# Design review: a minibinder for a TlpA family disulfide reductase

The starting design is a 67-residue minibinder that sets a helix and three strands against a TlpA family protein disulfide reductase from Chitinophagaceae.

Target: MRFILSVLFLLGSFISLGQKPSFSKPSINLDIDSLFEARKKEAIGKPFPVFKATNETEKINNEILKGKVVLINFWFEGCPPCMAEMDALNELYQRLKNNKDFEFISFTMDQADAIKRVRQKFKLQFKVFHLKDEECNRLNQAFGYPTSIVLDRSGKITYLVSGGATDKDKAREFILTKLLSEITKVL

Starting binder: MSDKEKNDAFTRELVKALIKSGKIELPPLVDYKGVKLVRIVLDEENGIVKYVLLSDEDWEKLRKYLQ

The two are predicted to dock like this:
Amino acid sequence: MRFILSVLFLLGSFISLGQKPSFSKPSINLDIDSLFEARKKEAIGKPFPVFKATNETEKINNEILKGKVVLINFWFEGCPPCMAEMDALNELYQRLKNNKDFEFISFTMDQADAIKRVRQKFKLQFKVFHLKDEECNRLNQAFGYPTSIVLDRSGKITYLVSGGATDKDKAREFILTKLLSEITKVL
Amino acid sequence: MSDKEKNDAFTRELVKALIKSGKIELPPLVDYKGVKLVRIVLDEENGIVKYVLLSDEDWEKLRKYLQ
């Protein structure tokens, strides 16, 4: 009864110690944290995927973003940690908005009515673009929501974080310390 | 490999790992206006969570497992 769970945990610990060897296939025993960390390591230093997006006032694509340090955020209204980040993201934008080399855009699968609600609730000053859920997922590279990605001036990913605290104060601390620092490093 | 193929392969491996680990708290599945997601608790002490898009196939696999 307990032996199967114990063996699994022991193998997990032992595999963590021996994680260095690349096993031939198929290894599906990577823990969830290891899967996301390996995927993040692969993404860092690579170009952000090719895209285009349009909202009521502008069109944006990779070419337009070249030469700028870019923060890209993925969210939806039904995402509690996404909403917990909004005040801090807005404050982060306010601190950086006068730097012409900085750009902040966000993508959501939400439609115009939810976008309007969220923009009004949080008085969002950064740009919002609707994309279909599959396109959001393509661009956030299956990391999900919330996801924040920092691009350097050549369009390469320098930082990626996915997930967030549902507690507003913890979300604020992360956004205004770690995320802000990762952006200013490449400004 | 296309972006979609890479993302789908990763998400399939994620679903296999979620089932094997037993770290999914019920109910983790979210149907947000027809968009099928899984809520993952990354850090229980600090309340860190994420929502990940699933294909219909992977969503059904998790749904059946959670029965």

The binder's first helix lays F10, L14 and L18 across a hydrophobic patch formed by target I32, L35 and F36. Its third strand makes backbone hydrogen bonds with target Y145, G164 and T166, while its first reaches target F76 and D110.

All structures and binding outcomes here are computed predictions, not assay results. Each mutant is compared with its parent, the best binder up to that point.

## 1. Positions 3 and 51

The mutations are D to N at position 3 and Y to F at position 51. Binder D3 forms a salt bridge with target R138; Y51, in the third strand, lies against target F76, C79, P80 and P81.

Predicted binding is essentially unchanged, and the parent stays. N3 loses the salt bridge while F51 keeps the ring contacts, suggesting that neither the charge nor the hydroxyl is essential.

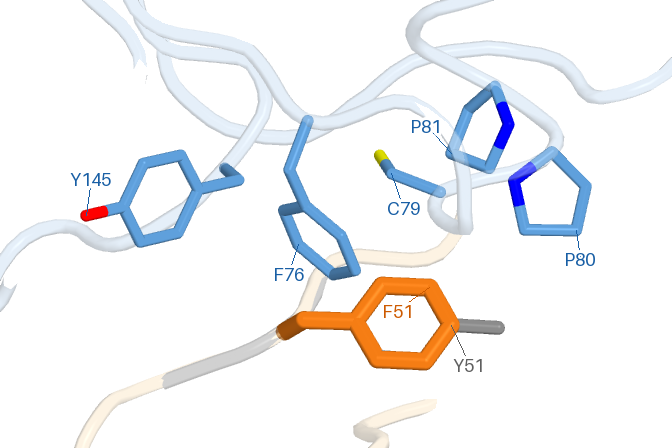
Y to F at position 51, with the old side chain gray, the new one orange, and target F76, C79, P80, P81 and Y145 blue. The close-ups each come from a single predicted structure, whose polar contacts are dashed; the description keeps to bonds found in a majority of the models.

## 2. Positions 42 and 53

This mutant combines L to H at position 42 with L to R at position 53. Binder L42, in the second strand, grazes target D33, S162 and G163; L53, in the third, contacts target N137.

The pair is predicted to make little difference and is not kept. H42 hydrogen-bonds to target D33, and R53 forms a salt bridge with target D133. These bonds may only repay the cost of displacing water.

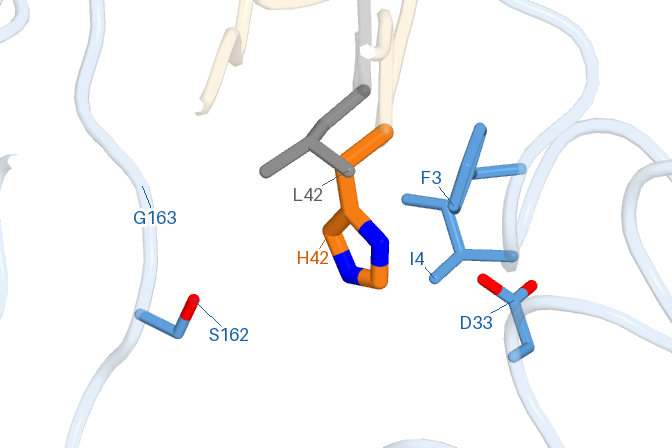
L to H at position 42, near target D33, S162 and G163.

## 3. Positions 6 and 52

K to W at position 6 accompanies V to W at position 52. Helix residue K6 brushes target R39, and strand residue V52 sits loosely by target F36 and A142 through G144.

Together they are predicted to weaken binding and are dropped. W6 gains contacts including a hydrogen bond to target E42, while W52 meets target F36 and the A142 backbone. The added contacts do not explain the loss, though the bulky rings may fit with strain.

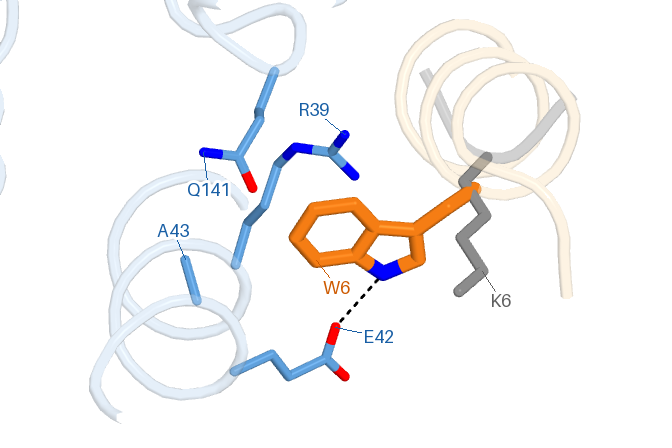
K to W at position 6, beside target R39, E42, A43 and Q141.

## 4. Position 37

L to F at position 37 alters a second-strand residue touching target F76 and Y145.

Modelled binding holds level, so leucine stays. F37 also reaches target M109, but binder Y51 loses target C79, possibly an even trade.

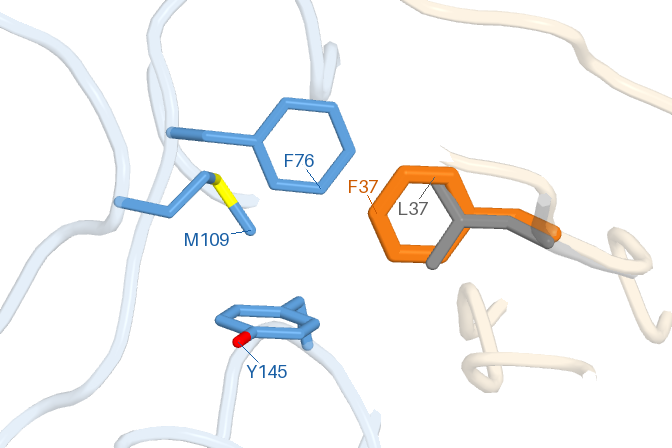
L to F at position 37, among target F76, M109 and Y145.

## 5. Position 11

T to M at position 11 lengthens a helix residue that only skims target A142.

No clear change in binding is predicted, and the parent stands. Methionine also just skims A142, so it probably buries little extra surface.

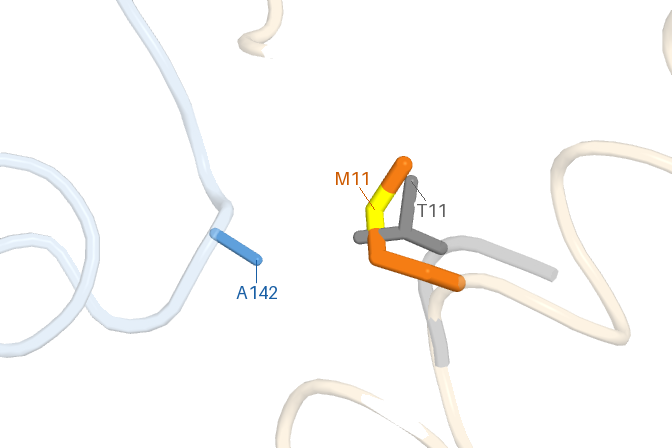
T to M at position 11, beside target A142.

## 6. Position 48

I to A at position 48 trims a third-strand side chain resting on target G164 and A165.

The mutant is predicted to bind about as well as the parent and is not adopted. Both contacts become marginal, suggesting that this stretch relies more on backbone pairing.

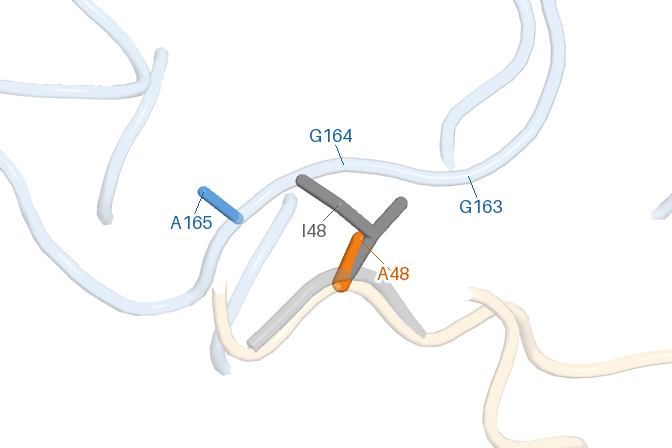
I to A at position 48, alongside target G163, G164 and A165.

## 7. Positions 10 and 32

F to D at position 10 comes with Y to A at position 32. Binder F10 nestles against target L35, F36 and R39; Y32 contacts target F76 and G78 and hydrogen-bonds to target D110.

This combination is predicted to weaken binding greatly and is discarded. Neither replacement holds a stable contact, and the binder shifts. Lost aromatic packing is the likely cause, though the two effects cannot be separated.

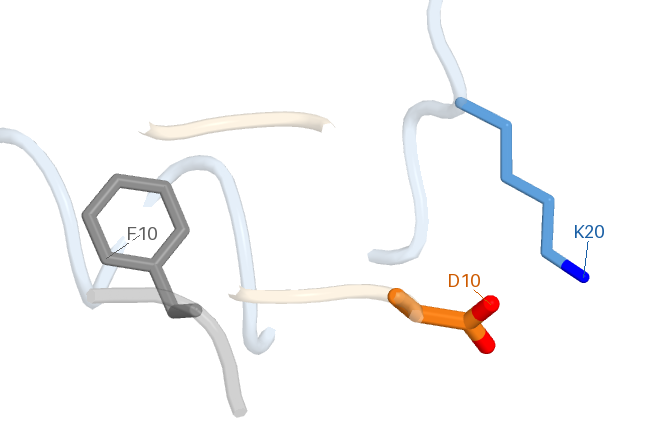
F to D at position 10, with the parent overlaid on the new pose and target K20 drawn.

## 8. Positions 28 and 53

Here the mutations are P to E at position 28 and L to K at position 53. Binder P28 sits in a loop without lasting target contact, while L53 touches target N137.

The pair is predicted to strengthen binding, and this mutant becomes the parent. K53 retains the N137 contact and forms a salt bridge with target D133; E28 stays off the interface. Charge pairing may help, but arginine made the same bridge in mutant 2 without a net gain. The loop change could also matter, since binder E25 now meets target I28.

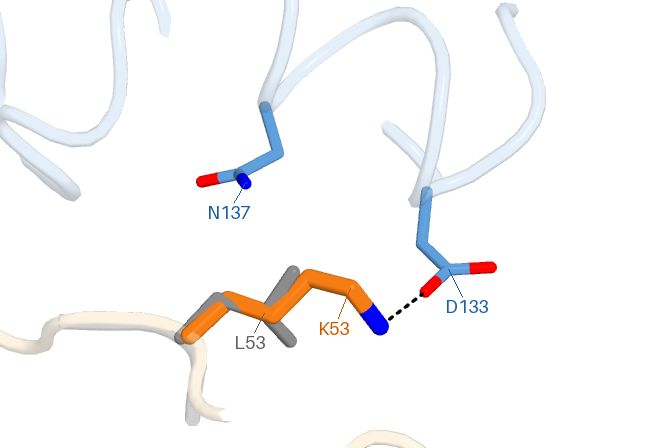
L to K at position 53, beside target D133 and N137.

## 9. Position 51

Y to K at position 51 replaces the ring lying against target F76, C79, P80 and P81.

Lysine is predicted to strengthen binding and is carried into the new parent. It gives up target C79, P80 and P81 but keeps F76 and the backbone bond to Y145, and it adds a hydrogen bond to the target G78 backbone. Since phenylalanine brought no gain in mutant 1, the benefit plausibly comes from a flexible amine reaching that carbonyl.

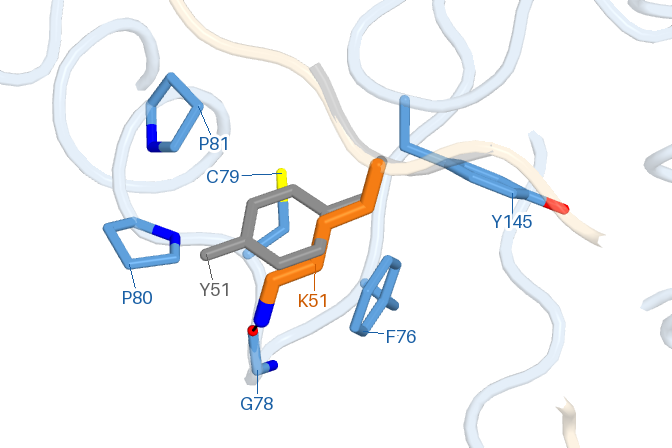
Y to K at position 51, among target F76, G78, C79, P80, P81 and Y145.

## 10. Positions 23 and 50

K to Q at position 23 is paired with K to Q at position 50. Binder loop residue K23 touches target I28. K50, in the third strand, runs along target F36, S162 and G163, hydrogen-bonding to S162 and the F143 backbone.

Binding is predicted to weaken, so neither is retained. Q23 still touches I28, and Q50 keeps both hydrogen bonds but loses G163. Lost charge or reach at either site could be responsible.

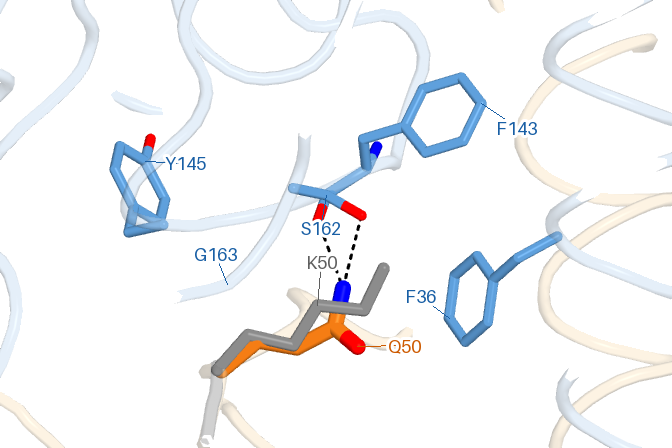
K to Q at position 50, near target F36, F143, S162 and G163.

## 11. Positions 11 and 49

This mutant carries T to L at position 11 and V to L at position 49. Binder T11 grazes target A142; V49 contacts target P81 and pairs with the target G164 backbone.

Predicted binding weakens sharply, and the parent remains. The binder cannot be placed reliably, leaving its contacts unknown. Because position 11 tolerated methionine, crowding of the paired strand by L49 is the likelier, though unproven, cause.

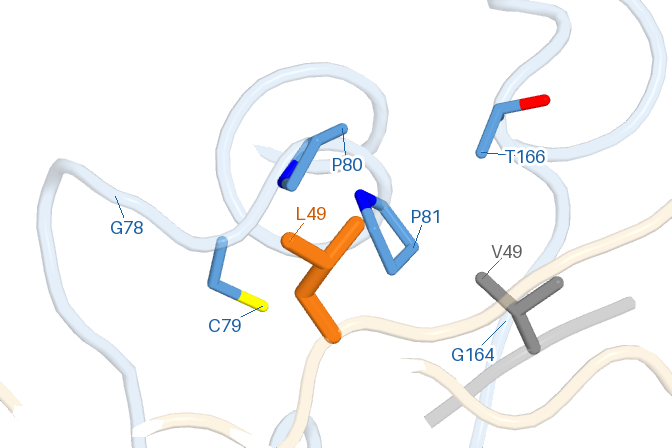
V to L at position 49, overlaid on the parent's pose near target P81, G164 and T166.

## 12. Positions 16 and 37

K to E at position 16 joins L to M at position 37. Helix residue K16 has no persistent target partner, and L37 contacts target F76.

The predicted effect on binding is neutral, and both are set aside. E16 remains free and M37 still meets F76, suggesting that position 37 accepts various hydrophobic side chains.

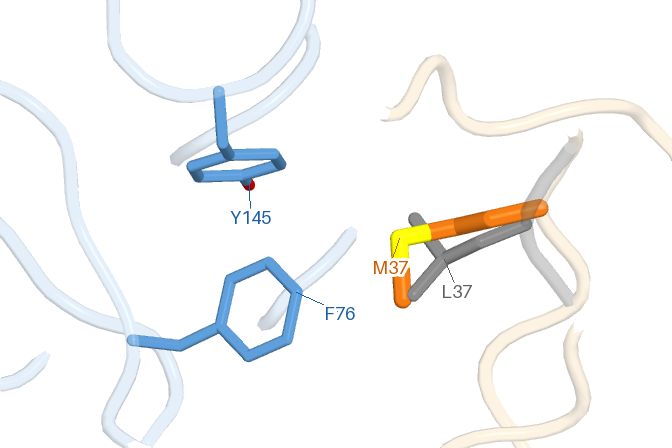
L to M at position 37, beside target F76 and Y145.

## 13. Positions 10 and 23

The mutations are F to V at position 10 and K to A at position 23. Binder F10 covers target L35, F36 and R39, while K23 touches target I28.

They are predicted to weaken binding severely and are rejected. V10 retains only R39, A23 hardly reaches I28, and binder I40 loses target F36. Alongside mutant 7, this points to a need for hydrophobic bulk at position 10, although neither mutant isolates it.

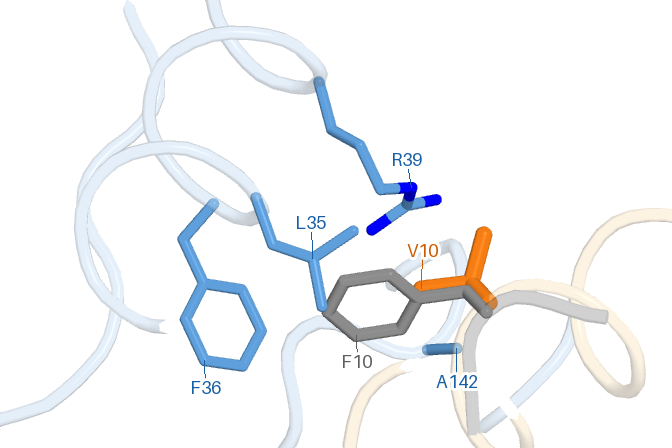
F to V at position 10, facing target L35, F36, R39 and A142.

## 14. Position 50

K to W at position 50 replaces the lysine that hydrogen-bonds to target S162 and the F143 backbone.

Tryptophan is predicted to weaken binding, so lysine stays. W50 preserves the packing and the S162 bond but loses the F143 bond, and binder I40 parts from target F36. With the glutamine result, this suggests a site suited to a slender, charged donor.

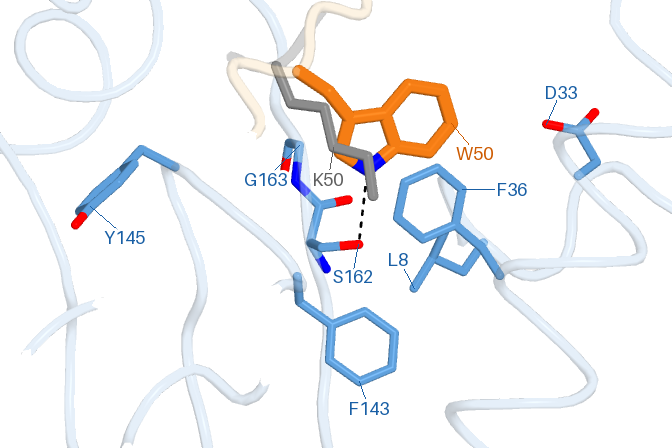
K to W at position 50, among target F36, F143, S162 and G163.

## 15. Position 23

K to Q at position 23 now appears alone, at the loop contact with target I28.

Computed binding scarcely moves, and the parent is kept. Q23 maintains the contact and adds a hydrogen bond to the I28 backbone. The loss in mutant 10 therefore probably arises at position 50.

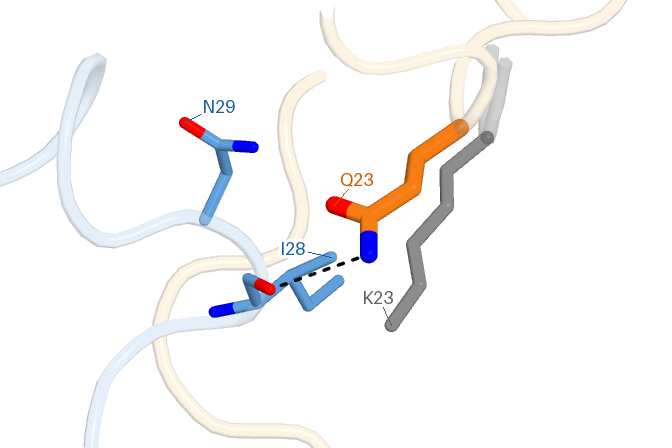
K to Q at position 23, beside target I28 and N29.

## 16. Positions 32 and 43

Y to F at position 32 is combined with D to E at position 43. Binder Y32 rests against target F76 and G78 and hydrogen-bonds to target D110; D43, in the second strand, makes no consistent contact.

A large weakening of binding is predicted, and the mutant is dropped. No dependable binding arrangement emerges. Losing the hydroxyl bond to D110 is a plausible cause, though E43 may contribute.

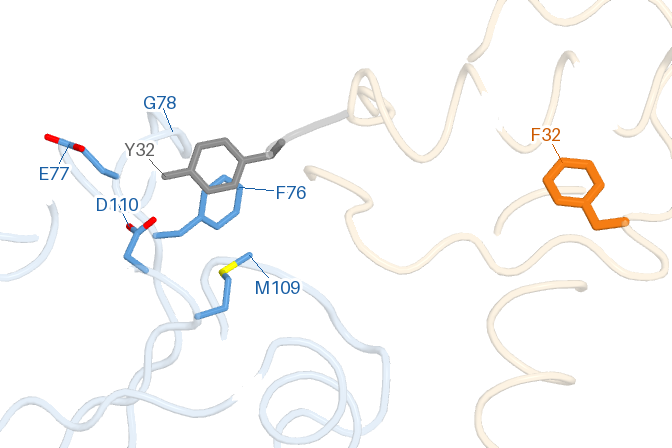
Y to F at position 32, overlaid on the parent's pose near target F76, G78 and D110.

## The resulting design and what the target wants

Mutant 9 is the best design, predicted to bind more strongly than the start through a confidently modelled interface. It carries P to E at position 28, Y to K at position 51 and L to K at position 53.

Final binder: MSDKEKNDAFTRELVKALIKSGKIELPELVDYKGVKLVRIVLDEENGIVKKVKLSDEDWEKLRKYLQ

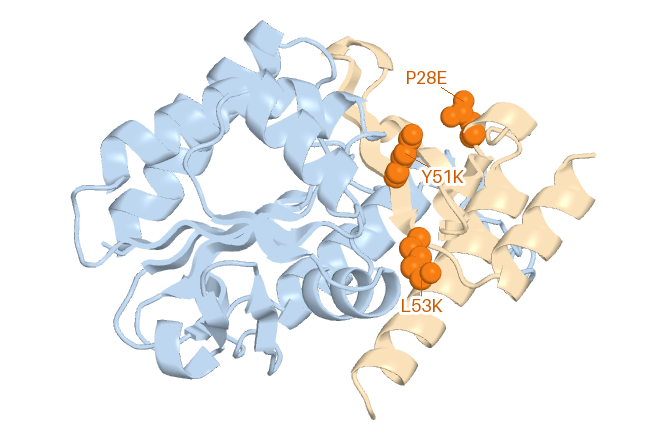
The final complex, with the target pale blue, the binder pale orange and the mutated side chains as orange spheres.

The predictions favor a hydrophobic helix face, with binder F10, L14 and L18 covering target I32, L35 and F36, and a tyrosine at position 32 bonded to target D110. They also favor a backbone-paired third strand with compact V49 and long, positive side chains: K50 toward target F143 and S162, K51 toward target G78, and, less certainly, K53 toward target D133 and E134.

Binder positions 11, 23, 37 and 48 tolerate some variation without predicted gain. Avoid tryptophan at position 50, and probably glutamine too. Paired mutations also argue against shrinking F10, removing the Y32 hydroxyl, enlarging V49, or placing tryptophans at both 6 and 52.